# A two-helix minibinder against a CinA C-terminal domain

The target is a CinA C-terminal domain-containing protein from Williamsoniiplasma; the sequence used may be just one domain of it.

Target sequence: MQNLVFFNRLFMEKIVQKIIEILKDQKLKLASVESFTGGMFANELTNVPGASEIFYGGMISYSNEFKIQQLKVKKGLIKKYGVVSQEMAEEMVVKLIKKTKAHVGISFTGNAGPTSNNQEQVGVGYICVWYLGSLTCLKVVEPEMSRIEFKTNAILIGFEEILNKIEKNS

The site combines the target's N-terminal helix, bearing phenylalanines and lysines, with its C-terminal helix, bearing aliphatic and acidic residues, and a nearby strand and loop. The binder is a 71-residue minibinder with two helices.

Starting binder: MKVVKVNLIMFSLGKIQEKALDAYVKKLIEENPGMTAEEIEEEGMKFFLKAFDIMFDGYMKWLKEYRKKNQ

Structure prediction before any mutation:
Amino acid sequence: MQNLVFFNRLFMEKIVQKIIEILKDQKLKLASVESFTGGMFANELTNVPGASEIFYGGMISYSNEFKIQQLKVKKGLIKKYGVVSQEMAEEMVVKLIKKTKAHVGISFTGNAGPTSNNQEQVGVGYICVWYLGSLTCLKVVEPEMSRIEFKTNAILIGFEEILNKIEKNS
Amino acid sequence: MKVVKVNLIMFSLGKIQEKALDAYVKKLIEENPGMTAEEIEEEGMKFFLKAFDIMFDGYMKWLKEYRKKNQ
């Protein structure tokens, strides 16, 4: 199991290195807003040297109240769609971009489990990536992953999608 | 709305590489009884890093093709 941990760390690091290099070349800034991932995206990004050249900053928008008060998510959107939804992930990243004026943004919302009032949403997450006005949203479904595995997998998918969008335009 | 289910291929590659490393190290010990633990670890790490680079490049190429097919 030590080799799997090392493998995953190297894997993450190589993807992040590519993101940093491309965003430096494009002279673009990245911001993040996380919920269930708890700051893990920002942590893994900032573990790689050079991140400060392209990472503007991040928010951990964990509670509904924080989403409403600090991120300015529409209260009616929470009521209509809930916080584990594509609509929430979209609203989070759009509000993040509006607030930060970053060129690239990413949002994470979902339910890592293991317990939930809604068991059907355990292991369900949504990730939205904003790149210069282009918005792509992804759904992650991994109900059998542990809480930590689900969070780690989600941020990896997030990094992969950022890379996908920025490489298409480089 | 684009819905993407998580592909577990990356986690499977880690397990495959772990098994390949274990097999490589076992063979290294069997064929080189005079090697020290430090030498075995060094050769294992060289193998691991080389295999990782190959797997990483292959995975990224596969992922790009997968995304094209499922757009």
């Amino acid at each position: 199991m030590q080799n799997l941990v090392f493998f995953n760390r190297l894997f993450m690091e190589k993807i992040v290195q590519k993101i940093i290099e491309i965003l430096k070349d494009q002279k673009l800034k990245l911001a993040s807003v996380e919920s269930f991932t708890g700051g893990m995206f920002a942590n893994e990004l900032t573990n790689v040297p050079g991140a400060s050249e392209i990472f503007y900053g991040g928010m951990i928008s964990y509670s509904n109240e924080f989403k409403i008060q600090q991120l300015k998510v529409k209260k009616g959107l929470i009521k209509k769609y809930g916080v584990v939804s594509q609509e929430m992930a979209e609203e989070m990243v759009v509000k993040l971009i509006k607030k930060t004026k970053a060129h690239v943004g990413i949002s994470f919302t979902g339910n890592a489990g293991p317990t939930s009032n809604n068991q059907e949403q355990v292991g369900v997450g949504y990730i939205c990536v904003w790149y210069l006005g282009s918005l792509t949203c992804l759904k992650v479904v991994e109900p059998e992953m542990s809480r930590i595995e689900f969070k780690t997998n989600a941020i990896l998918i997030g990094f992969e999608e950022i890379l996908n969008k920025i490489e298409k335009n480089s | 709305m684009k819905v993407v289910k998580v592909n577990l291929i990356m986690f499977s590659l880690g397990k495959i590489q772990e098994k390949a490393l274990d097999a490589y190290v076992k063979k290294l010990i069997e064929e080189n009884p005079g090697m020290t633990a430090e030498e075995i670890e060094e050769e294992g790490m060289k193998f691991f890093l080389k295999a990782f680079d190959i797997m990483f490049d292959g995975y990224m190429k596969w992922l790009k093709e997968y995304r094209k097919k499922n757009q």

Every structure and outcome here is computed, and no binding was measured. Each trial mutates the running best and is compared with it.

## The strand and the target's N-terminus

Trial 1 is V4I+F48L+Q71N. The binder's V4 rests against target L138, its F48 against F6 and F7, and its Q71 only grazes K168. Predicted affinity is lower. The variant has no reliable pose, so its contacts cannot be read. Losing an aromatic ring beside two phenylalanines may matter, but the mutations are not separated.

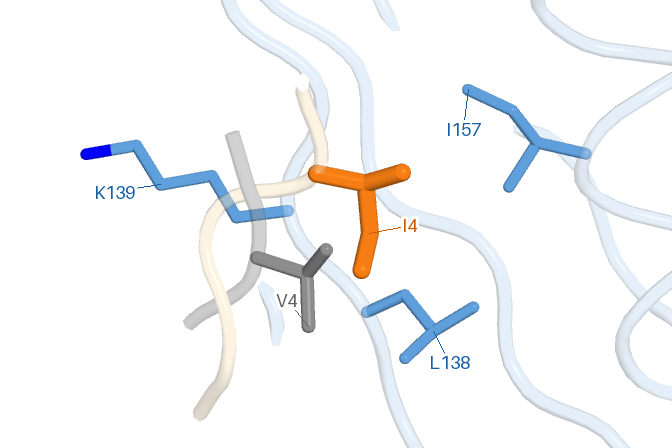
V4I beside target L138, K139 and I157, with the old side chain gray, the new one orange and target residues blue. Here and below, any dashes link polar atoms that lie close in one sampled model; the description keeps to bonds found in a majority of the models.

Trial 2, E18V, replaces a helix 1 glutamate that hydrogen-bonds to the backbone of target M1. It comes out ahead in the prediction and becomes the running best. Valine lies against target N3 and L4, while binder L49 and M55 pick up target F6 and F11. A nonpolar side chain probably suits the neighboring leucine better than a carboxylate does.

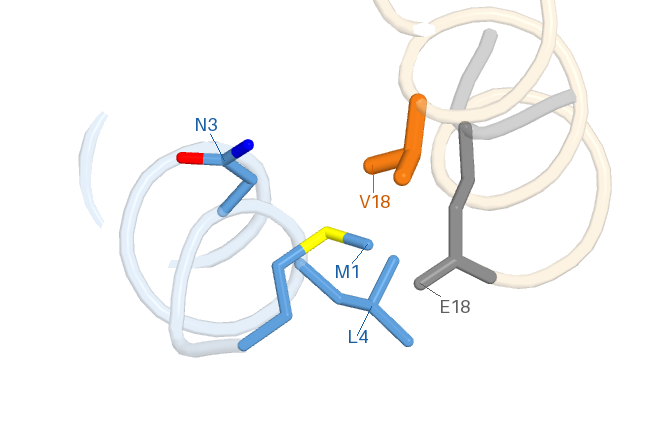
E18V with target M1, N3 and L4.

## The face of the target's N-terminal helix

Trial 3, F56V, changes a helix 2 residue that spans target F11, K14, I15 and K18. The variant is predicted to bind far worse, and no dependable pose emerges. Valine is likely too small to cover this patch of nonpolar side chains and lysine stems.

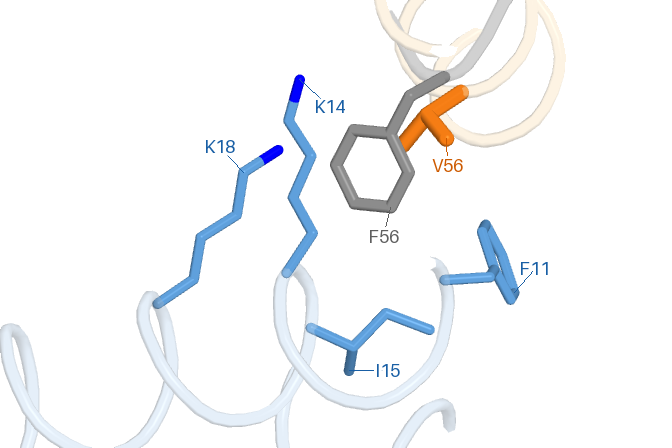
F56V with target F11, K14, I15 and K18.

Trial 4 is V6T+F56L. Binder V6 touches target V140 and E142, and F56 covers the patch just described. The pair is expected to reduce affinity sharply, again leaving the pose uncertain. This fits a need for a broad ring at 56, although V6T may share the cost.

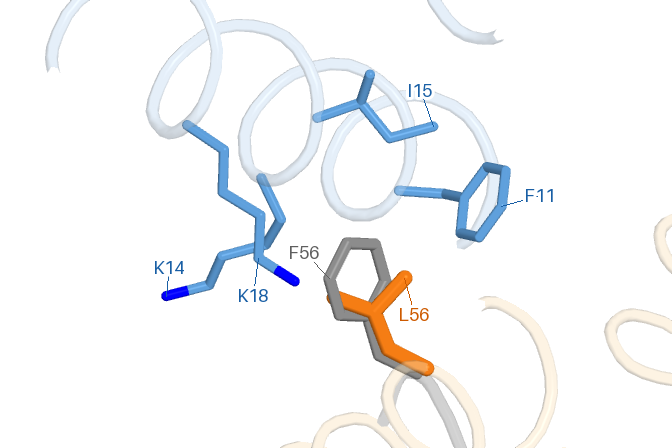
F56L with target F11, K14, I15 and K18.

Trial 5 is L13S+K15W+Q71Y. Binder L13 brushes target F7, K15 brushes L4, and Q71 has no lasting partner. The variant comes out behind in the prediction. The new residues make the same marginal contacts, so the added rings gain nothing visible, and binder L49 loses target F6. The cause cannot be assigned to one mutation.

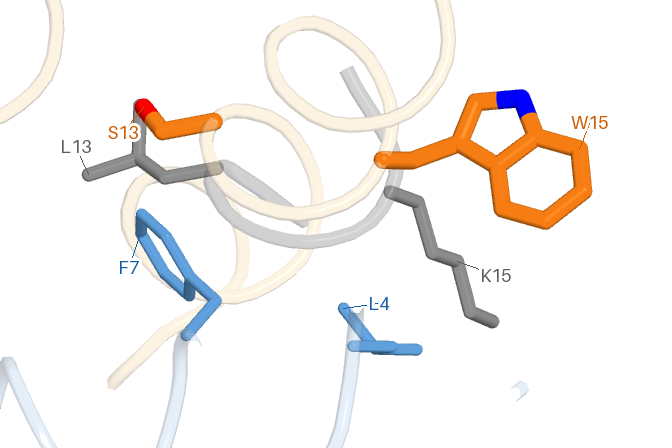
K15W and L13S with target L4 and F7.

## The acidic helix and its neighbors

Trial 6 is L21H+L63R. Binder L21 hardly reaches target N3, while L63 lies against E160. Predicted affinity is higher, and both mutations are carried forward. H21 hydrogen-bonds to N3. R63 forms salt bridges with E160 and E167, hydrogen-bonds to N164 and leans on L163. Binder R67 also gains a bridge to E167, though D53 loses target K14 and F56 loses K18. Both new residues offer polar groups to polar surroundings, which plausibly explains their joint effect.

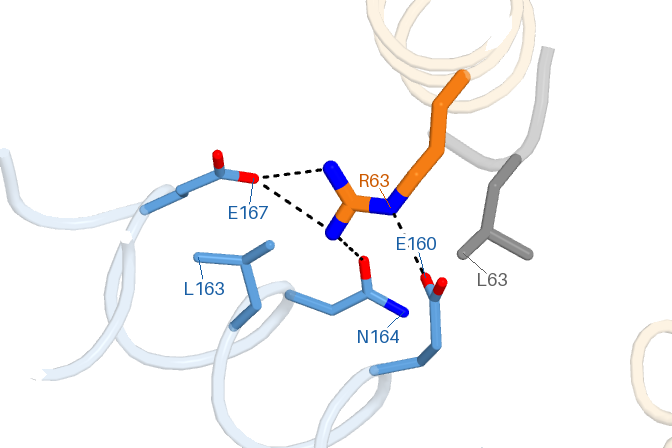
L63R with target E160, L163, N164 and E167.

Trial 7 is K2R+V3I+F11K. Binder K2 touches target L138 and shares a backbone hydrogen bond with K139, V3 touches K139, and the binder's F11 sits against M145, E149, T152 and N153. The combination is predicted to bind better and becomes the running best. R2 keeps L138, I3 grazes I157, and K11 has no steady partner. The backbone bonds to K139 disappear, while binder V6 reaches E160. These contacts do not explain the gain, though extra positive charge may suit this acidic region.

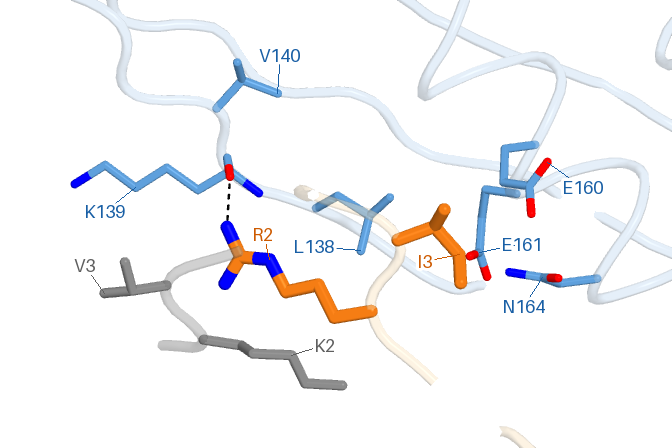
K2R and V3I, with the old binder laid onto the new pose, near target L138, K139, V140, E160, E161 and N164.

## The aromatic patch and its rim

Trial 8 is F48W+F52W+F56K. Binder F48 contacts target N3, F6 and F7; F52 contacts F7, L10, F11 and K14; and F56 contacts F11, K14 and I15. Predicted affinity is far lower, with no trustworthy pose. The tryptophans may crowd the patch, and K56 would bring positive charge near target lysines. Removing the ring at 56 could be enough by itself, so tryptophan is not fairly tested.

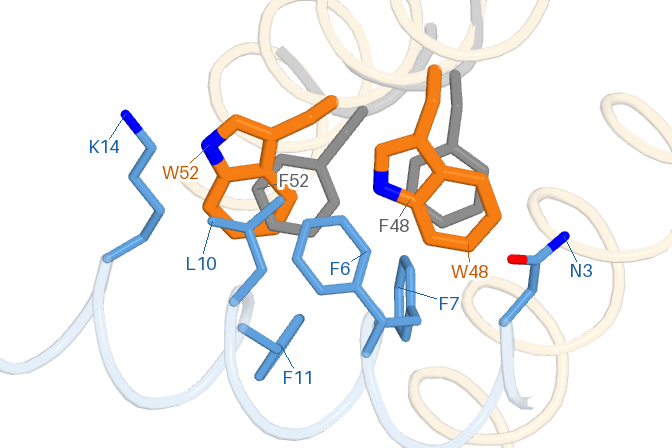
F52W and F48W, with the variant laid onto the earlier design's pose, near target N3, F6, F7, L10, F11 and K14.

Trial 9 is L13A+D53E+M60E. Binder L13 now rests on target F7, D53 skims K14, and M60 lies against K18 and L163. The set is expected to hurt binding. A13 scarcely reaches F7, and E53 finds no steady partner. E60 keeps K18 but sits close to the like charge of target E167, and binder R63 loses its bridge to E160. Repulsion and thinner packing are plausible costs, despite new contacts with target Q2.

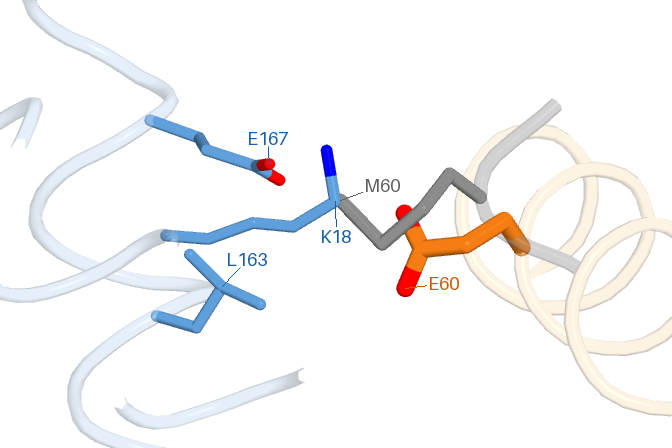
M60E with target K18, L163 and E167.

## Helix 1 along the target

Trial 10, G14A, adds a methyl group where the binder's glycine lightly touches target L4 and F7. It is predicted to bind worse. Alanine does contact F7, and binder I3 and V4 regain K139. Extra contacts need not mean a better fit: perhaps glycine lets the helix settle more comfortably.

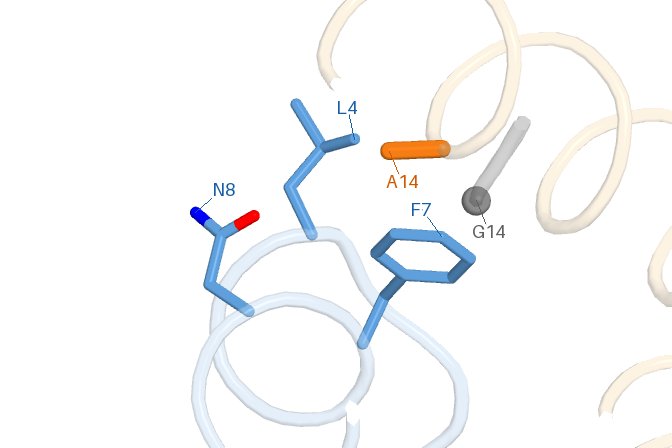
G14A with target L4, F7 and N8.

Trial 11, H21V, replaces the binder histidine that hydrogen-bonds to target N3. Predicted affinity is lower. Valine only brushes N3, and binder V6 loses E160. Since the original leucine also made little contact, this position appears to favor a hydrogen-bonding side chain.

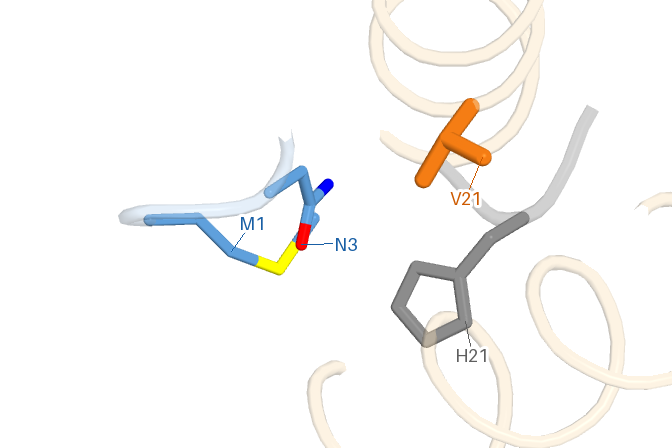
H21V with target M1 and N3.

Trial 12 is V18D+Y59H. Binder V18 lies against target N3 and L4, while Y59 touches F11 and hydrogen-bonds to E160. The pair comes out far behind in the prediction. Yet both new residues keep those contacts, and D18 adds a hydrogen bond to N3. Returning a carboxylate to the vicinity of L4 may be costly, consistent with trial 2, but the smaller ring at 59 could also contribute.

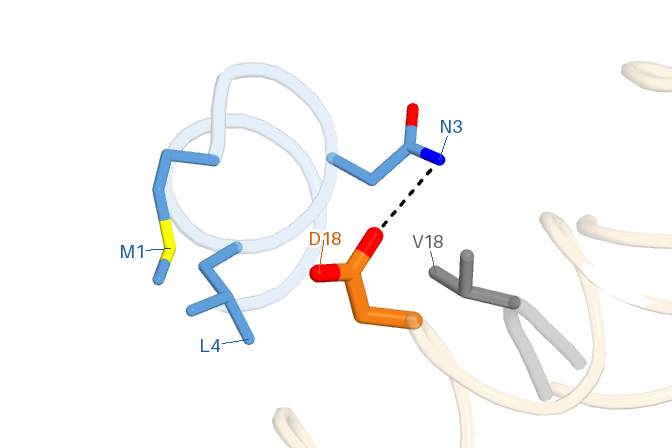
V18D with target M1, N3 and L4.

Trial 13, V6Q, alters a binder residue now lying against target L156, I157 and E160. Predicted affinity is essentially unchanged, so valine stays. Q6 touches M145 and makes a backbone hydrogen bond to E142. Binder N7 gains a hydrogen bond to E160 as R63 loses its bridge there. The region seems able to trade one set of contacts for another.

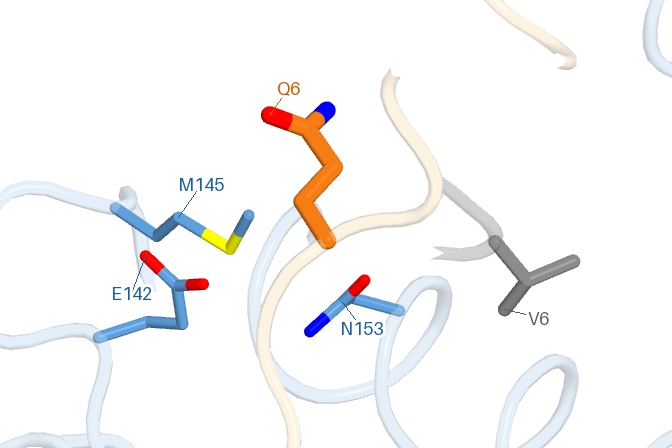
V6Q, with the old binder laid onto the new pose, near target E142, M145 and N153.

## Around the target's phenylalanines

Trial 14, L49A, shortens a helix 2 residue that rests on target F6. It is expected to reduce affinity greatly. Alanine makes no lasting contact, and binder R63 loses its bridge to E160. Leucine probably completes the nonpolar cover over this patch, a larger role than its modest contact suggests.

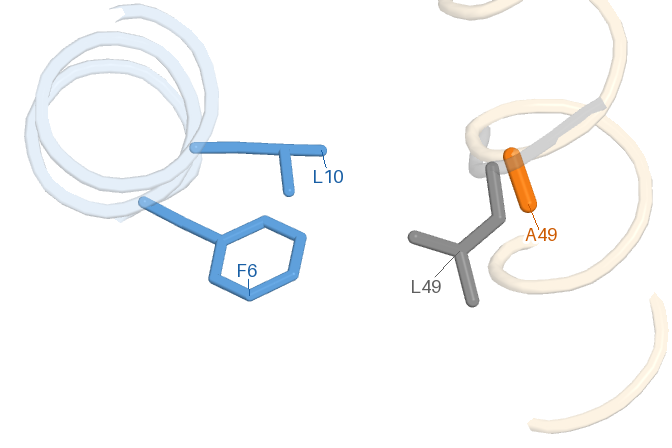
L49A with target F6 and L10.

Trial 15, L13F, enlarges a binder residue that sits against target F7. The variant is predicted to bind worse, and the new ring makes only glancing contact with F7. Serine and alanine did likewise in their combinations, suggesting that leucine's shape matters more than sheer bulk.

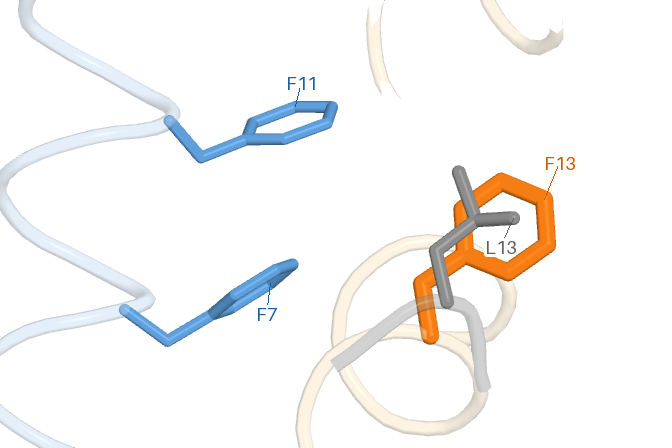
L13F with target F7 and F11.

## Between the target's helices and along their edges

Trial 16 is M10V+Q17N+D53E. Binder M10 contacts target F7, N8, F11 and L156, Q17 contacts F7, and D53 grazes K14. Predicted affinity is far higher, and all three are carried forward. V10 keeps F11 and L156, N17 keeps F7, and E53 forms a salt bridge with K14. Binder R2 gains E160 and N164, while R63 loses its hydrogen bond to N164. Shorter side chains may let helix 1 seat better as glutamate extends the reach of helix 2. D53E formed no such bridge in trial 9, so its role appears to depend on context.

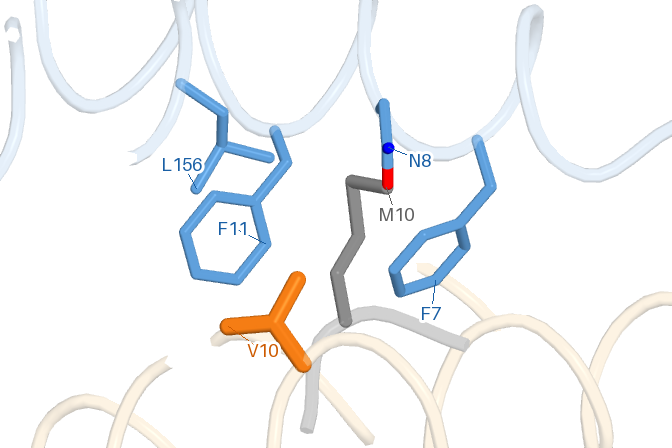
M10V with target F7, N8, F11 and L156.

Trial 17 is K11E+E53D. Binder K11 now touches target M145 and forms a salt bridge with E142, while E53 pairs with K14. The mutations are expected to hurt binding badly. E11 has no steady partner, D53 hardly reaches K14, and binder R2 loses E160 and N164. Reversing a charge near E142 and shortening the acid facing K14 are both likely costs, though their shares are unknown.

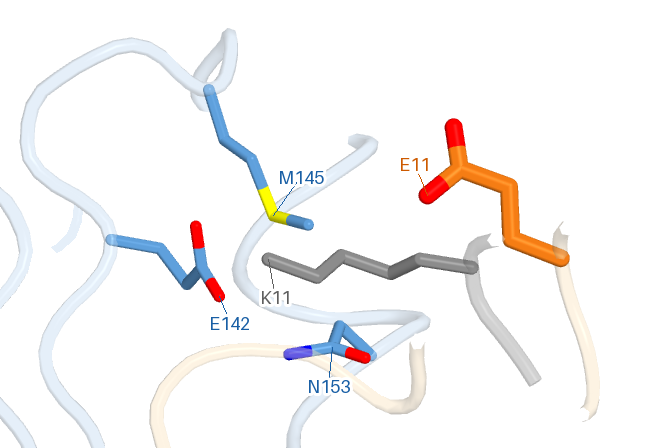
K11E with target E142, M145 and N153.

## What the target favors

The overall best is the design from trial 16, K2R+V3I+M10V+F11K+Q17N+E18V+L21H+D53E+L63R. It has a confidently modelled interface and is predicted to bind far better than the start.

Final binder: MRIVKVNLIVKSLGKINVKAHDAYVKKLIEENPGMTAEEIEEEGMKFFLKAFEIMFDGYMKWRKEYRKKNQ

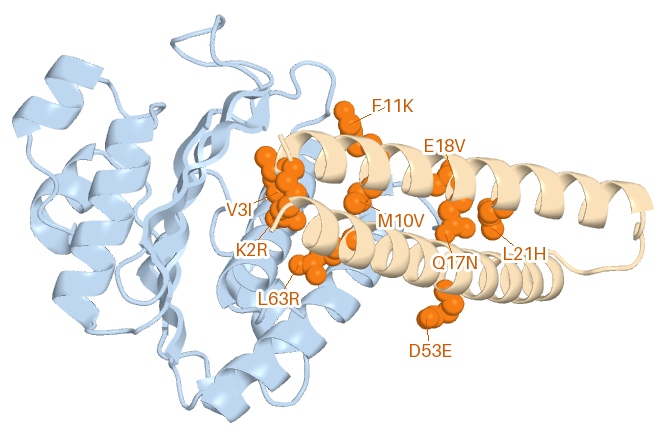
The final complex, with the target pale blue, the binder pale orange and side chains that differ from the start shown as orange spheres.

The predictions favor a nonpolar core over the target's N-terminal helix, built from binder F48, L49, F52 and F56. Single mutations give the clearest support for phenylalanine at 56 and leucine at 49. On helix 1 they favor leucine at 13, glycine at 14 and valine at 18. The best design also places a compact valine at 10, against target F11 and L156.

Around that core, the predictions favor complementary polar groups. Binder R2, R63 and R67 face the target's acidic C-terminal helix, Y59 hydrogen-bonds to E160, K11 meets E142, and E53 reaches K14. Most of these were changed only in combination, or not at all, so their individual worth is less certain. Histidine at 21 supplies a hydrogen bond near the target's N-terminus, while position 6 accepts either valine or glutamine.

The predictions argue against shrinking 49 or 56 and against enlarging 13 or 14. With less certainty, they also discourage acidic residues at binder positions 11, 18 and 60.